# Minibinder mutations at the surface of a MerR-type helix-turn-helix domain

The target was the HTH merR-type domain-containing protein from a Phycisphaerales bacterium.

Target sequence: MSSYTTVEAAAKLGTRPSTLLNAIFDRRIPAPPQRFGRAYVWTDLDIEQAAQILGLALGGNWADDDDPEV

Starting binder sequence: SNLMALKEAKKLIEEVRDDLNNGKVEDAFAKLDKVADIVENDMDDEEAKKNMEEGLEDLKEAKDDDDVVMMLEVLTSLKLIVEKQIKKEEQ

In silico complex, binder last:
Amino acid sequence: MSSYTTVEAAAKLGTRPSTLLNAIFDRRIPAPPQRFGRAYVWTDLDIEQAAQILGLALGGNWADDDDPEV
Amino acid sequence: SNLMALKEAKKLIEEVRDDLNNGKVEDAFAKLDKVADIVENDMDDEEAKKNMEEGLEDLKEAKDDDDVVMMLEVLTSLKLIVEKQIKKEEQ
């Protein structure tokens, strides 16, 4: 099991931390339920859910491998 | 009533978020001073009041560290506290 800071989660999604935080603030995505102090602790599931809701690519790696012919 | 003051605090917190997104940190903290006054005068739930005061202090520390990510994370927690207090006042 992996856990990430908001900065690390944003990097995995190819976006800025503020994009994630504003989405949480506006209730467009659920806040990660885990905290360390005031900071959110993101799991892989939290990141996948944010990617799905916000239409972001995970890790950027999948964009390199989107060959439709095979 | 407390409800009207709490709704003003929520509005101020939303304006603070916009200020932080636009790099207007001094404007944000001027508004947070008004939020602190509302917490002092119009928030009756002592646990919520303590949590708001701790979060406001954590925001000042994040400002000193120039840590906008932490500012936004703390601010979101403050919005949730205020929203919960508004719901309690509404019934």

Every structure and binding outcome here was computed, and nothing was measured in the lab.

## Around the target's F25

The first trial made K79E in helix 4 of the starting binder, which served as the baseline. K79 had rested against the target's F25 and hydrogen-bonded to its backbone. Predicted binding was much weaker. E79 still touched F25 but lost the hydrogen bond, probably because a carboxylate cannot donate one as lysine does. It also paired with target R27, while binder E83 lost its salt bridge to that arginine. A new hydrogen bond from binder E73 to the backbone of target Y40 did not make up the difference.

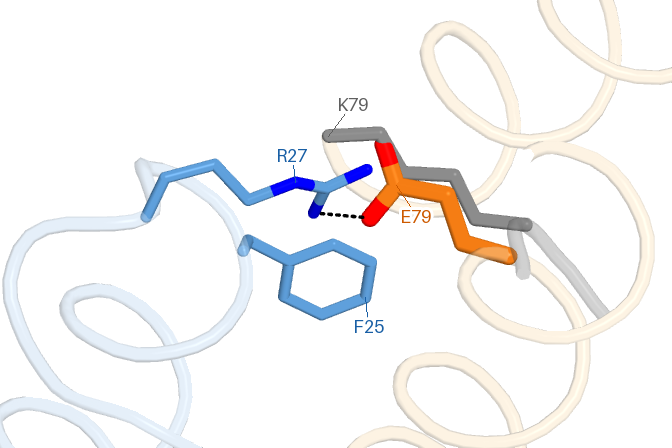
K79E beside target F25 and R27, with the old side chain in gray, the new one in orange and target residues in blue. Dashes in these pictures mark polar contacts in a single prediction; the description keeps to bonds found in a majority of the models.

Next came R17I in binder helix 1. R17 had hydrogen-bonded to target N22, lain against F25 and formed a salt bridge with D26. The mutant ranked far lower, and no reliable complex was predicted. Isoleucine could in principle cover an aromatic ring, but it offers nothing to N22 or D26, which likely mattered.

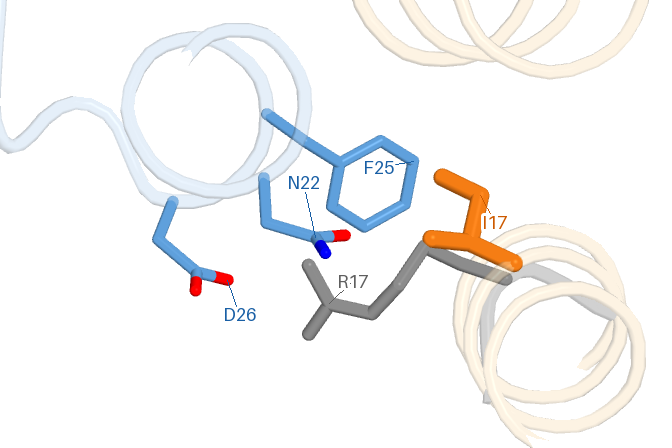
R17I near target N22, F25 and D26, with the variant laid onto the baseline's pose.

## Helix 4 across from the target's L21

Binder E73 had hydrogen-bonded to target T6 and touched L21, A39 and Y40. Trial 3 replaced it with tyrosine, and E73Y underperformed in silico. Y73 kept all those contacts and reached target R38, while binder L72 picked up target S18. The contacts do not explain the drop, though losing a negative charge near the target's R35 and R38 may have contributed.

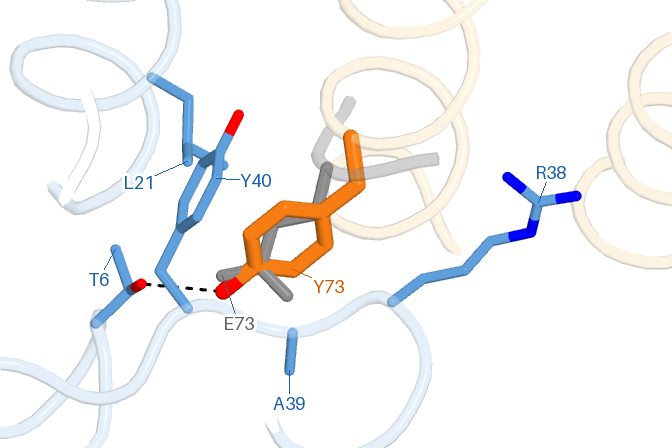
E73Y among target T6, L21, R38, A39 and Y40.

One turn earlier in the helix, binder V69 had nestled against target V7, P17 and L21. The V69F mutant was predicted to bind worse. F69 touched the same residues, so the larger ring brought no new partners and may have been awkward to fit on this small hydrophobic patch.

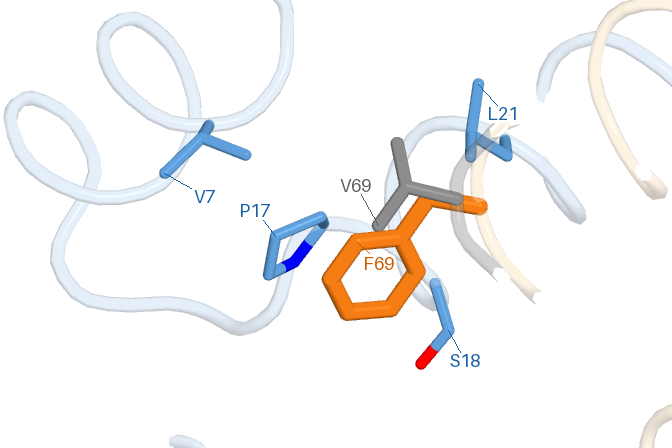
V69F facing target V7, P17, S18 and L21.

## Binder positions 17 and 73

Trial 5 tested R17K, a conservative swap for the arginine that engaged target N22, F25 and D26. It underperformed by a wide margin, and its placement on the target was uncertain. Positive charge alone was apparently insufficient. Arginine's flat guanidinium group can donate hydrogen bonds in several directions while lying on a ring, which lysine's shorter side chain and amine tip cannot easily copy.

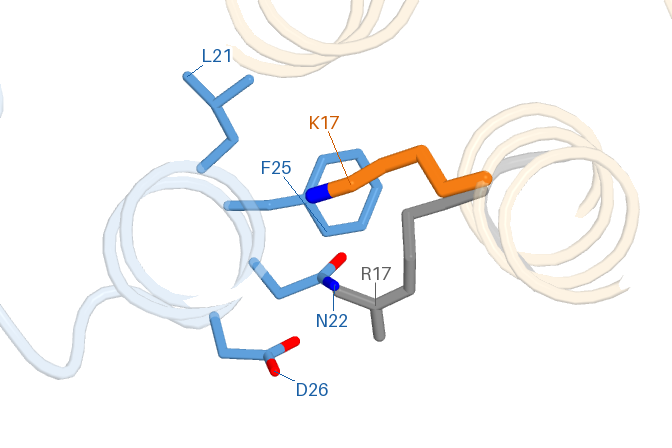
R17K overlaid on the baseline's pose, with target L21, N22, F25 and D26.

E73R reversed the charge of the binder glutamate that bonded to target T6 and touched L21, A39 and Y40. The mutation was expected to hurt greatly, and the binder had no dependable docked position. Arginine is a poor hydrogen-bond acceptor, and its charge may have been unwelcome near the target's own arginines.

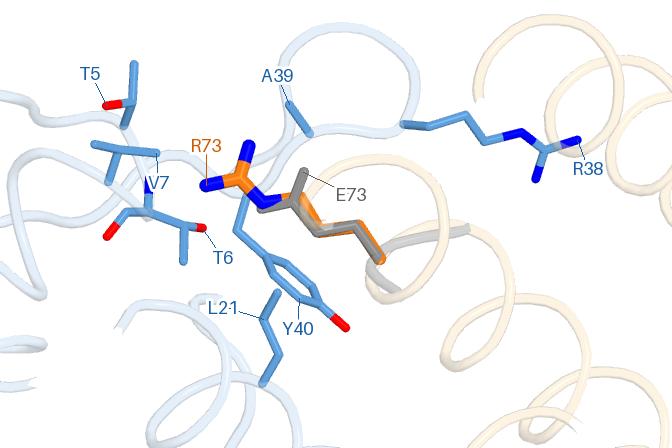
E73R superimposed on the baseline's pose, with target T5, T6, V7, L21, R38, A39 and Y40.

With R17L, leucine took over the binder site facing target N22, F25 and D26. The variant ranked far below the baseline and yielded no trustworthy complex. Leucine suits a helix better than isoleucine does, so the shared result pointed to the missing arginine interactions more than to helix stability.

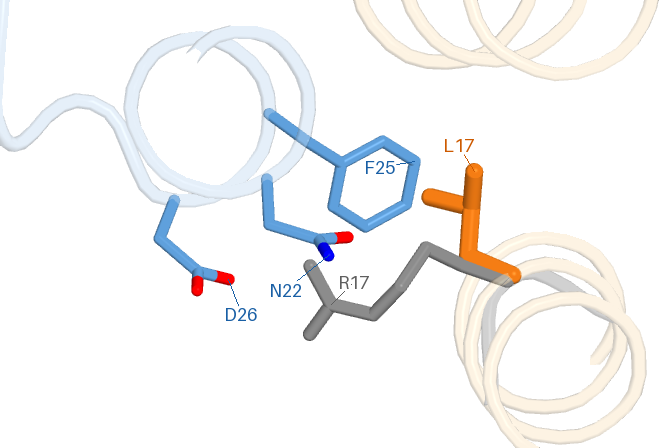
R17L near target N22, F25 and D26, placed in the baseline's pose.

Trial 8 tried R17P at the same link to N22, F25 and D26. Predicted binding was again much weaker. This time a pose emerged, in which P17 touched only target F25. Both polar interactions were gone, and proline, having no backbone NH, may also have strained helix 1.

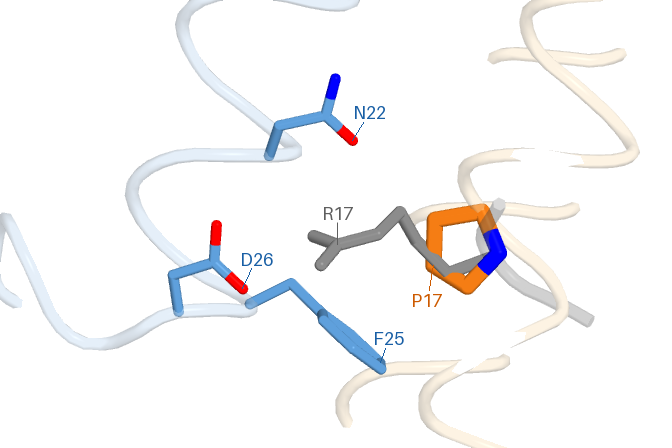
R17P with target N22, F25 and D26.

E73K put lysine in place of the binder glutamate lying between target T6, L21, A39 and Y40. It was predicted to bind far worse, with no well-defined arrangement of the two chains. Both positive replacements had now cost more than neutral tyrosine, suggesting that this site preferred an acid, or at least a group able to accept a hydrogen bond.

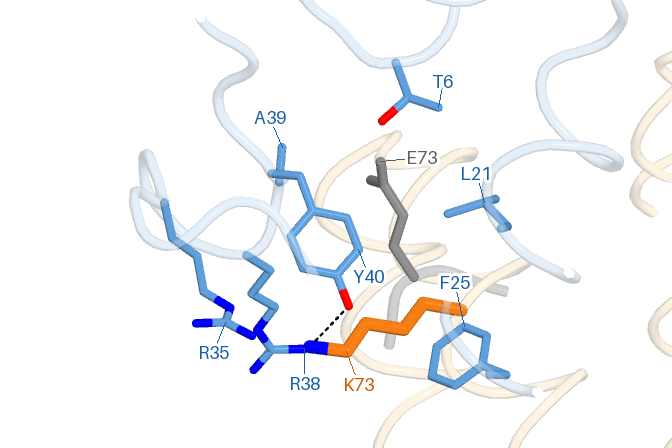
E73K laid onto the baseline's pose, with target T6, L21, F25, R35, R38, A39 and Y40.

## The target's I24 to R27 stretch

Binder L80, in helix 4, had only grazed target R27 and R35. Trial 10 made it phenylalanine, and L80F outperformed the baseline by a large margin in silico. F80 settled against target I24 and R27. The ring probably filled space that leucine had left open, and aromatic faces pair well with both aliphatic side chains and arginine. Binder V69 lost touch with target P17, and binder E73 with target A39, but the net predicted gain made L80F the new baseline.

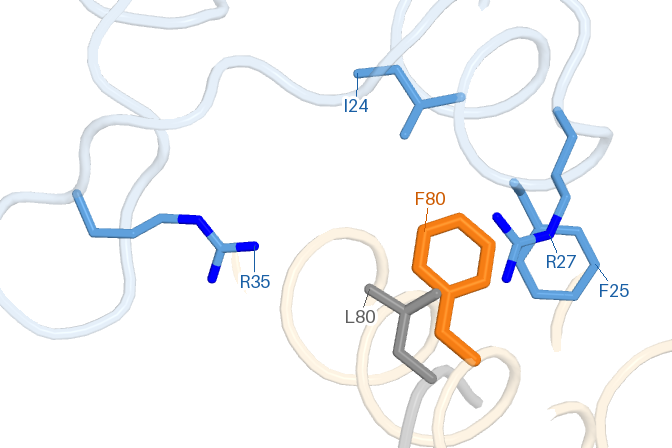
L80F beside target I24, F25, R27 and R35.

On that background, I13L altered a helix 1 residue that had leaned on target F25. The ranking was essentially unchanged. L13 only brushed the ring, while binder V69 gained contact with target T6 and P17. Either these shifts offset each other or close packing at position 13 mattered little. The baseline kept I13.

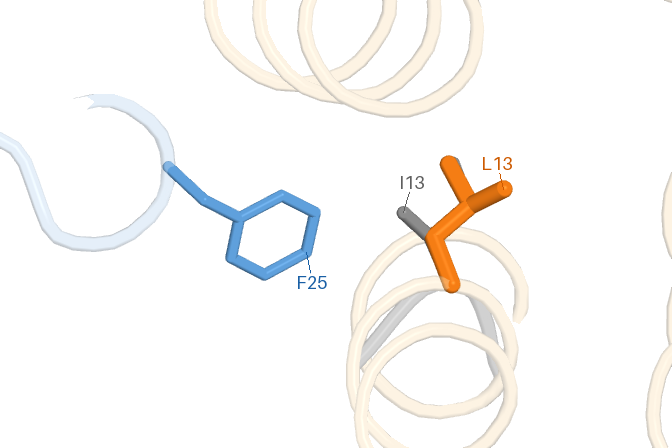
I13L next to target F25.

Trial 12 repeated K79E with F80 present, again removing the lysine that touched target F25 and bonded to its backbone. The mutant ranked far lower, and this time no credible pose was found. The neighboring phenylalanine apparently could not compensate for an acid facing a backbone carbonyl and the target's nearby D26.

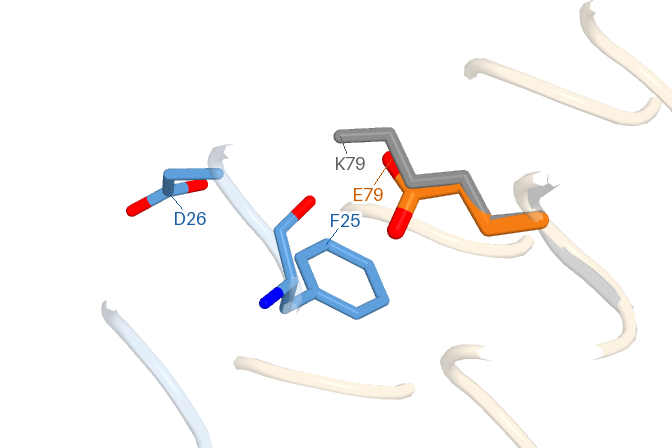
K79E near target F25 and D26, with the variant overlaid on the baseline's pose.

## The R38 loop and the helix 4 face

In the L80F baseline, E61 of binder helix 3 formed a salt bridge with target R38. Neutralizing it with E61Q left predicted binding about the same. Q61 had no consistent target partner, so the bridge seemed dispensable, perhaps because it was exposed to solvent or because binder D58 could serve the same arginine. The mutation was not carried forward.

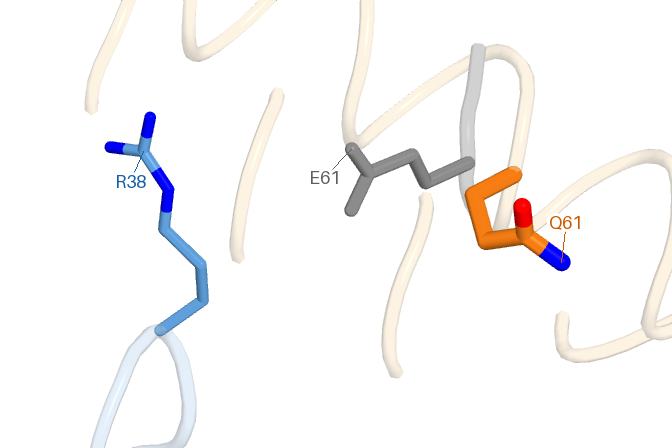
E61Q and target R38.

V69I added a methyl group to a binder residue that, in this baseline, touched target L21 and the target's C-terminal V70. The variant ranked level with the baseline, so valine stayed. I69 contacted target P17 and L21. Set beside V69F, this suggested room for a modest branched side chain, with no reward for extra bulk.

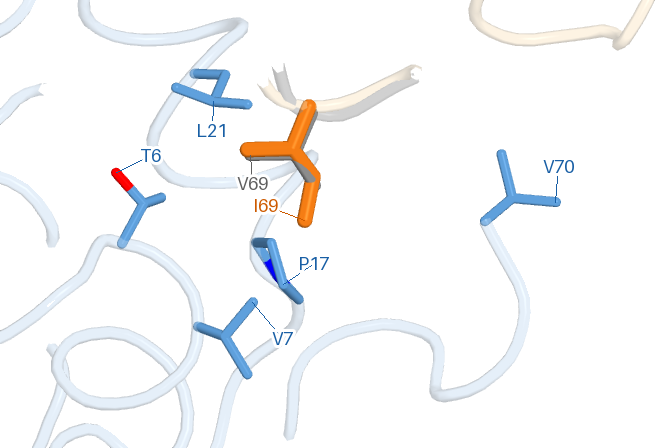
V69I with target T6, V7, P17, L21 and V70.

Trial 15, K79R, kept the positive charge of the binder lysine that lay on target F25 and bonded to its backbone. Predicted binding was weaker, though the drop was smaller than with glutamate. R79 preserved both interactions and added a salt bridge to target D26, and binder V69 regained target P17. These contacts do not account for the loss. Lysine's slimmer tip may simply have fitted better.

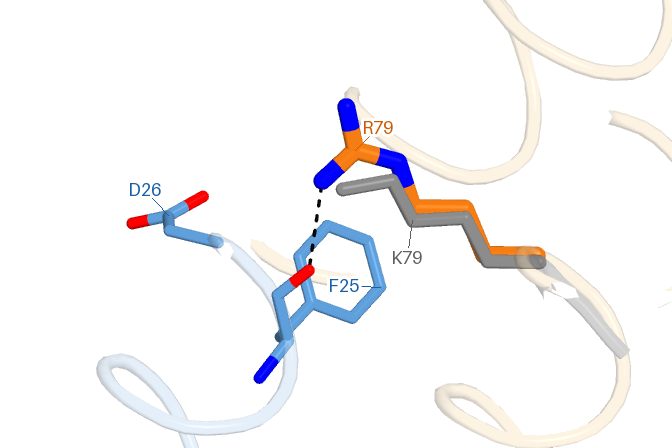
K79R beside target F25 and D26.

Binder T76, in the middle of the helix 4 face, had touched target I24 and F25. The T76I mutant was predicted to bind better. I76 kept those neighbors and extended to target L21 and Y40. Isoleucine retains threonine's branched shape but trades its hydroxyl for an ethyl group, which likely suited these largely nonpolar surroundings. Binder V69 meanwhile shifted from target L21 toward T6 and P17. T76I joined L80F in the baseline.

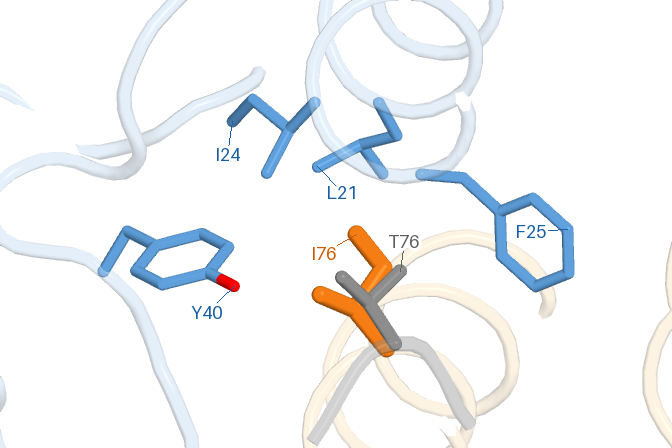
T76I surrounded by target L21, I24, F25 and Y40.

## Helices 3 and 1 of the binder

G55D introduced an acid in helix 3, where glycine had made only glancing contact with target R38. The mutation was expected neither to help nor to hurt. D55 found no steady partner, and binder S77 lost its hydrogen bond to target R35. An opposite charge nearby was apparently not enough to produce a salt bridge, and G55 was retained.

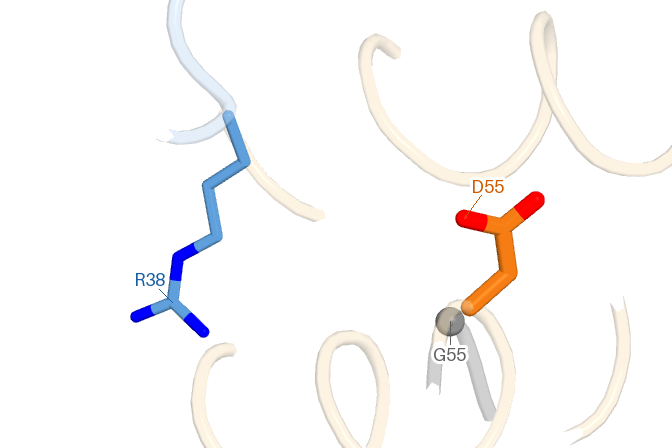
G55D near target R38.

Binder N51 had hydrogen-bonded to target R38 through a backbone atom in the starting design, but by now scarcely reached it. N51H performed about as well as the baseline in silico and was not adopted. H51 made no lasting target contact, consistent with a position at the fringe of the interface.

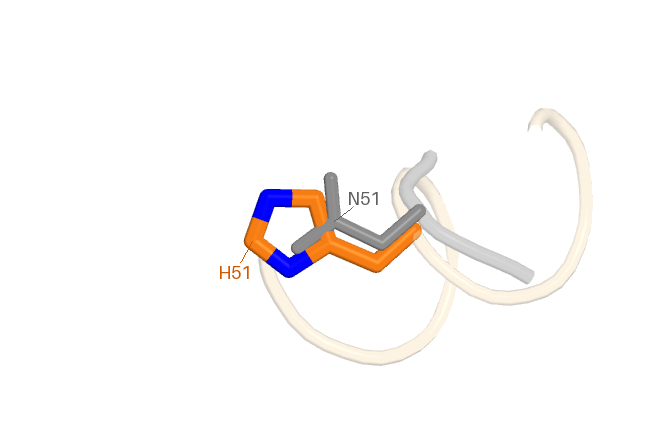
Close-up of N51H, with no target residue near enough to be drawn.

R17E reversed the charge of the binder arginine that still engaged target N22, F25 and D26. It ranked far lower, and the complex could not be modelled with confidence. Besides giving up arginine's interactions, glutamate would have faced the like charge of D26, probably adding repulsion.

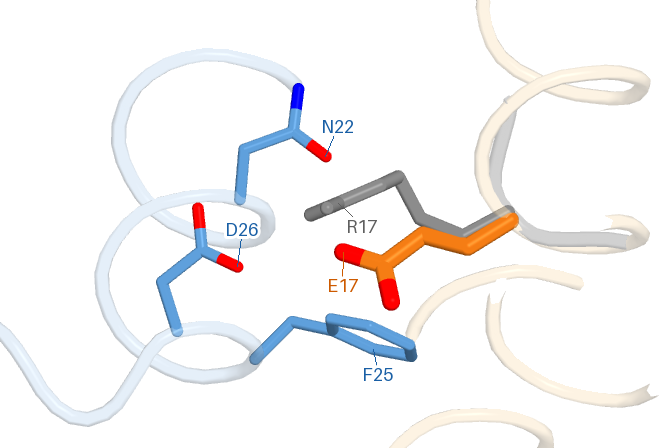
R17E superimposed on the baseline's pose, with target N22, F25 and D26.

## What the predictions favor

The best design carried L80F and T76I. It ranked far above the starting binder, and its interface was predicted with confidence.

Final binder sequence: SNLMALKEAKKLIEEVRDDLNNGKVEDAFAKLDKVADIVENDMDDEEAKKNMEEGLEDLKEAKDDDDVVMMLEVLISLKFIVEKQIKKEEQ

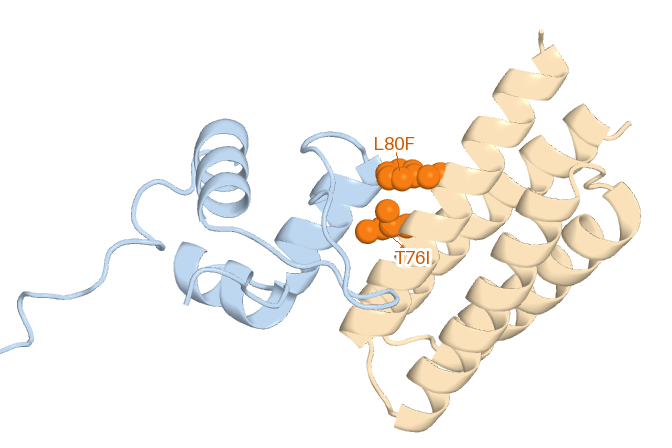
The whole final complex, with the target in pale blue, the binder in pale orange and the T76I and L80F side chains as orange spheres.

The predictions favor a binder that surrounds the target's F25 and covers the nonpolar surface formed by L21, I24 and Y40. Helix 4 carried most of this interface. It did best with isoleucine at 76 and an aromatic ring at 80, beside target R27, while L72 and L75 covered target L21 and F25. Binder position 69 accepted valine or isoleucine, but ranked lower with phenylalanine.

Around that core, the modelled interface depended on specific polar side chains in the binder: arginine at 17 for target N22, F25 and D26, glutamate at 73 for T6, and lysine at 79 for the F25 backbone. Every replacement tried at these positions was predicted to weaken binding, including conservative swaps and mutations that added contacts. The changes most worth avoiding were loss of R17, a positive charge at 73 and an acid at 79. The swaps at binder positions 13, 51, 55 and 61 made little predicted difference, so the predictions favor preserving the polar anchors and filling out the hydrophobic packing along helix 4.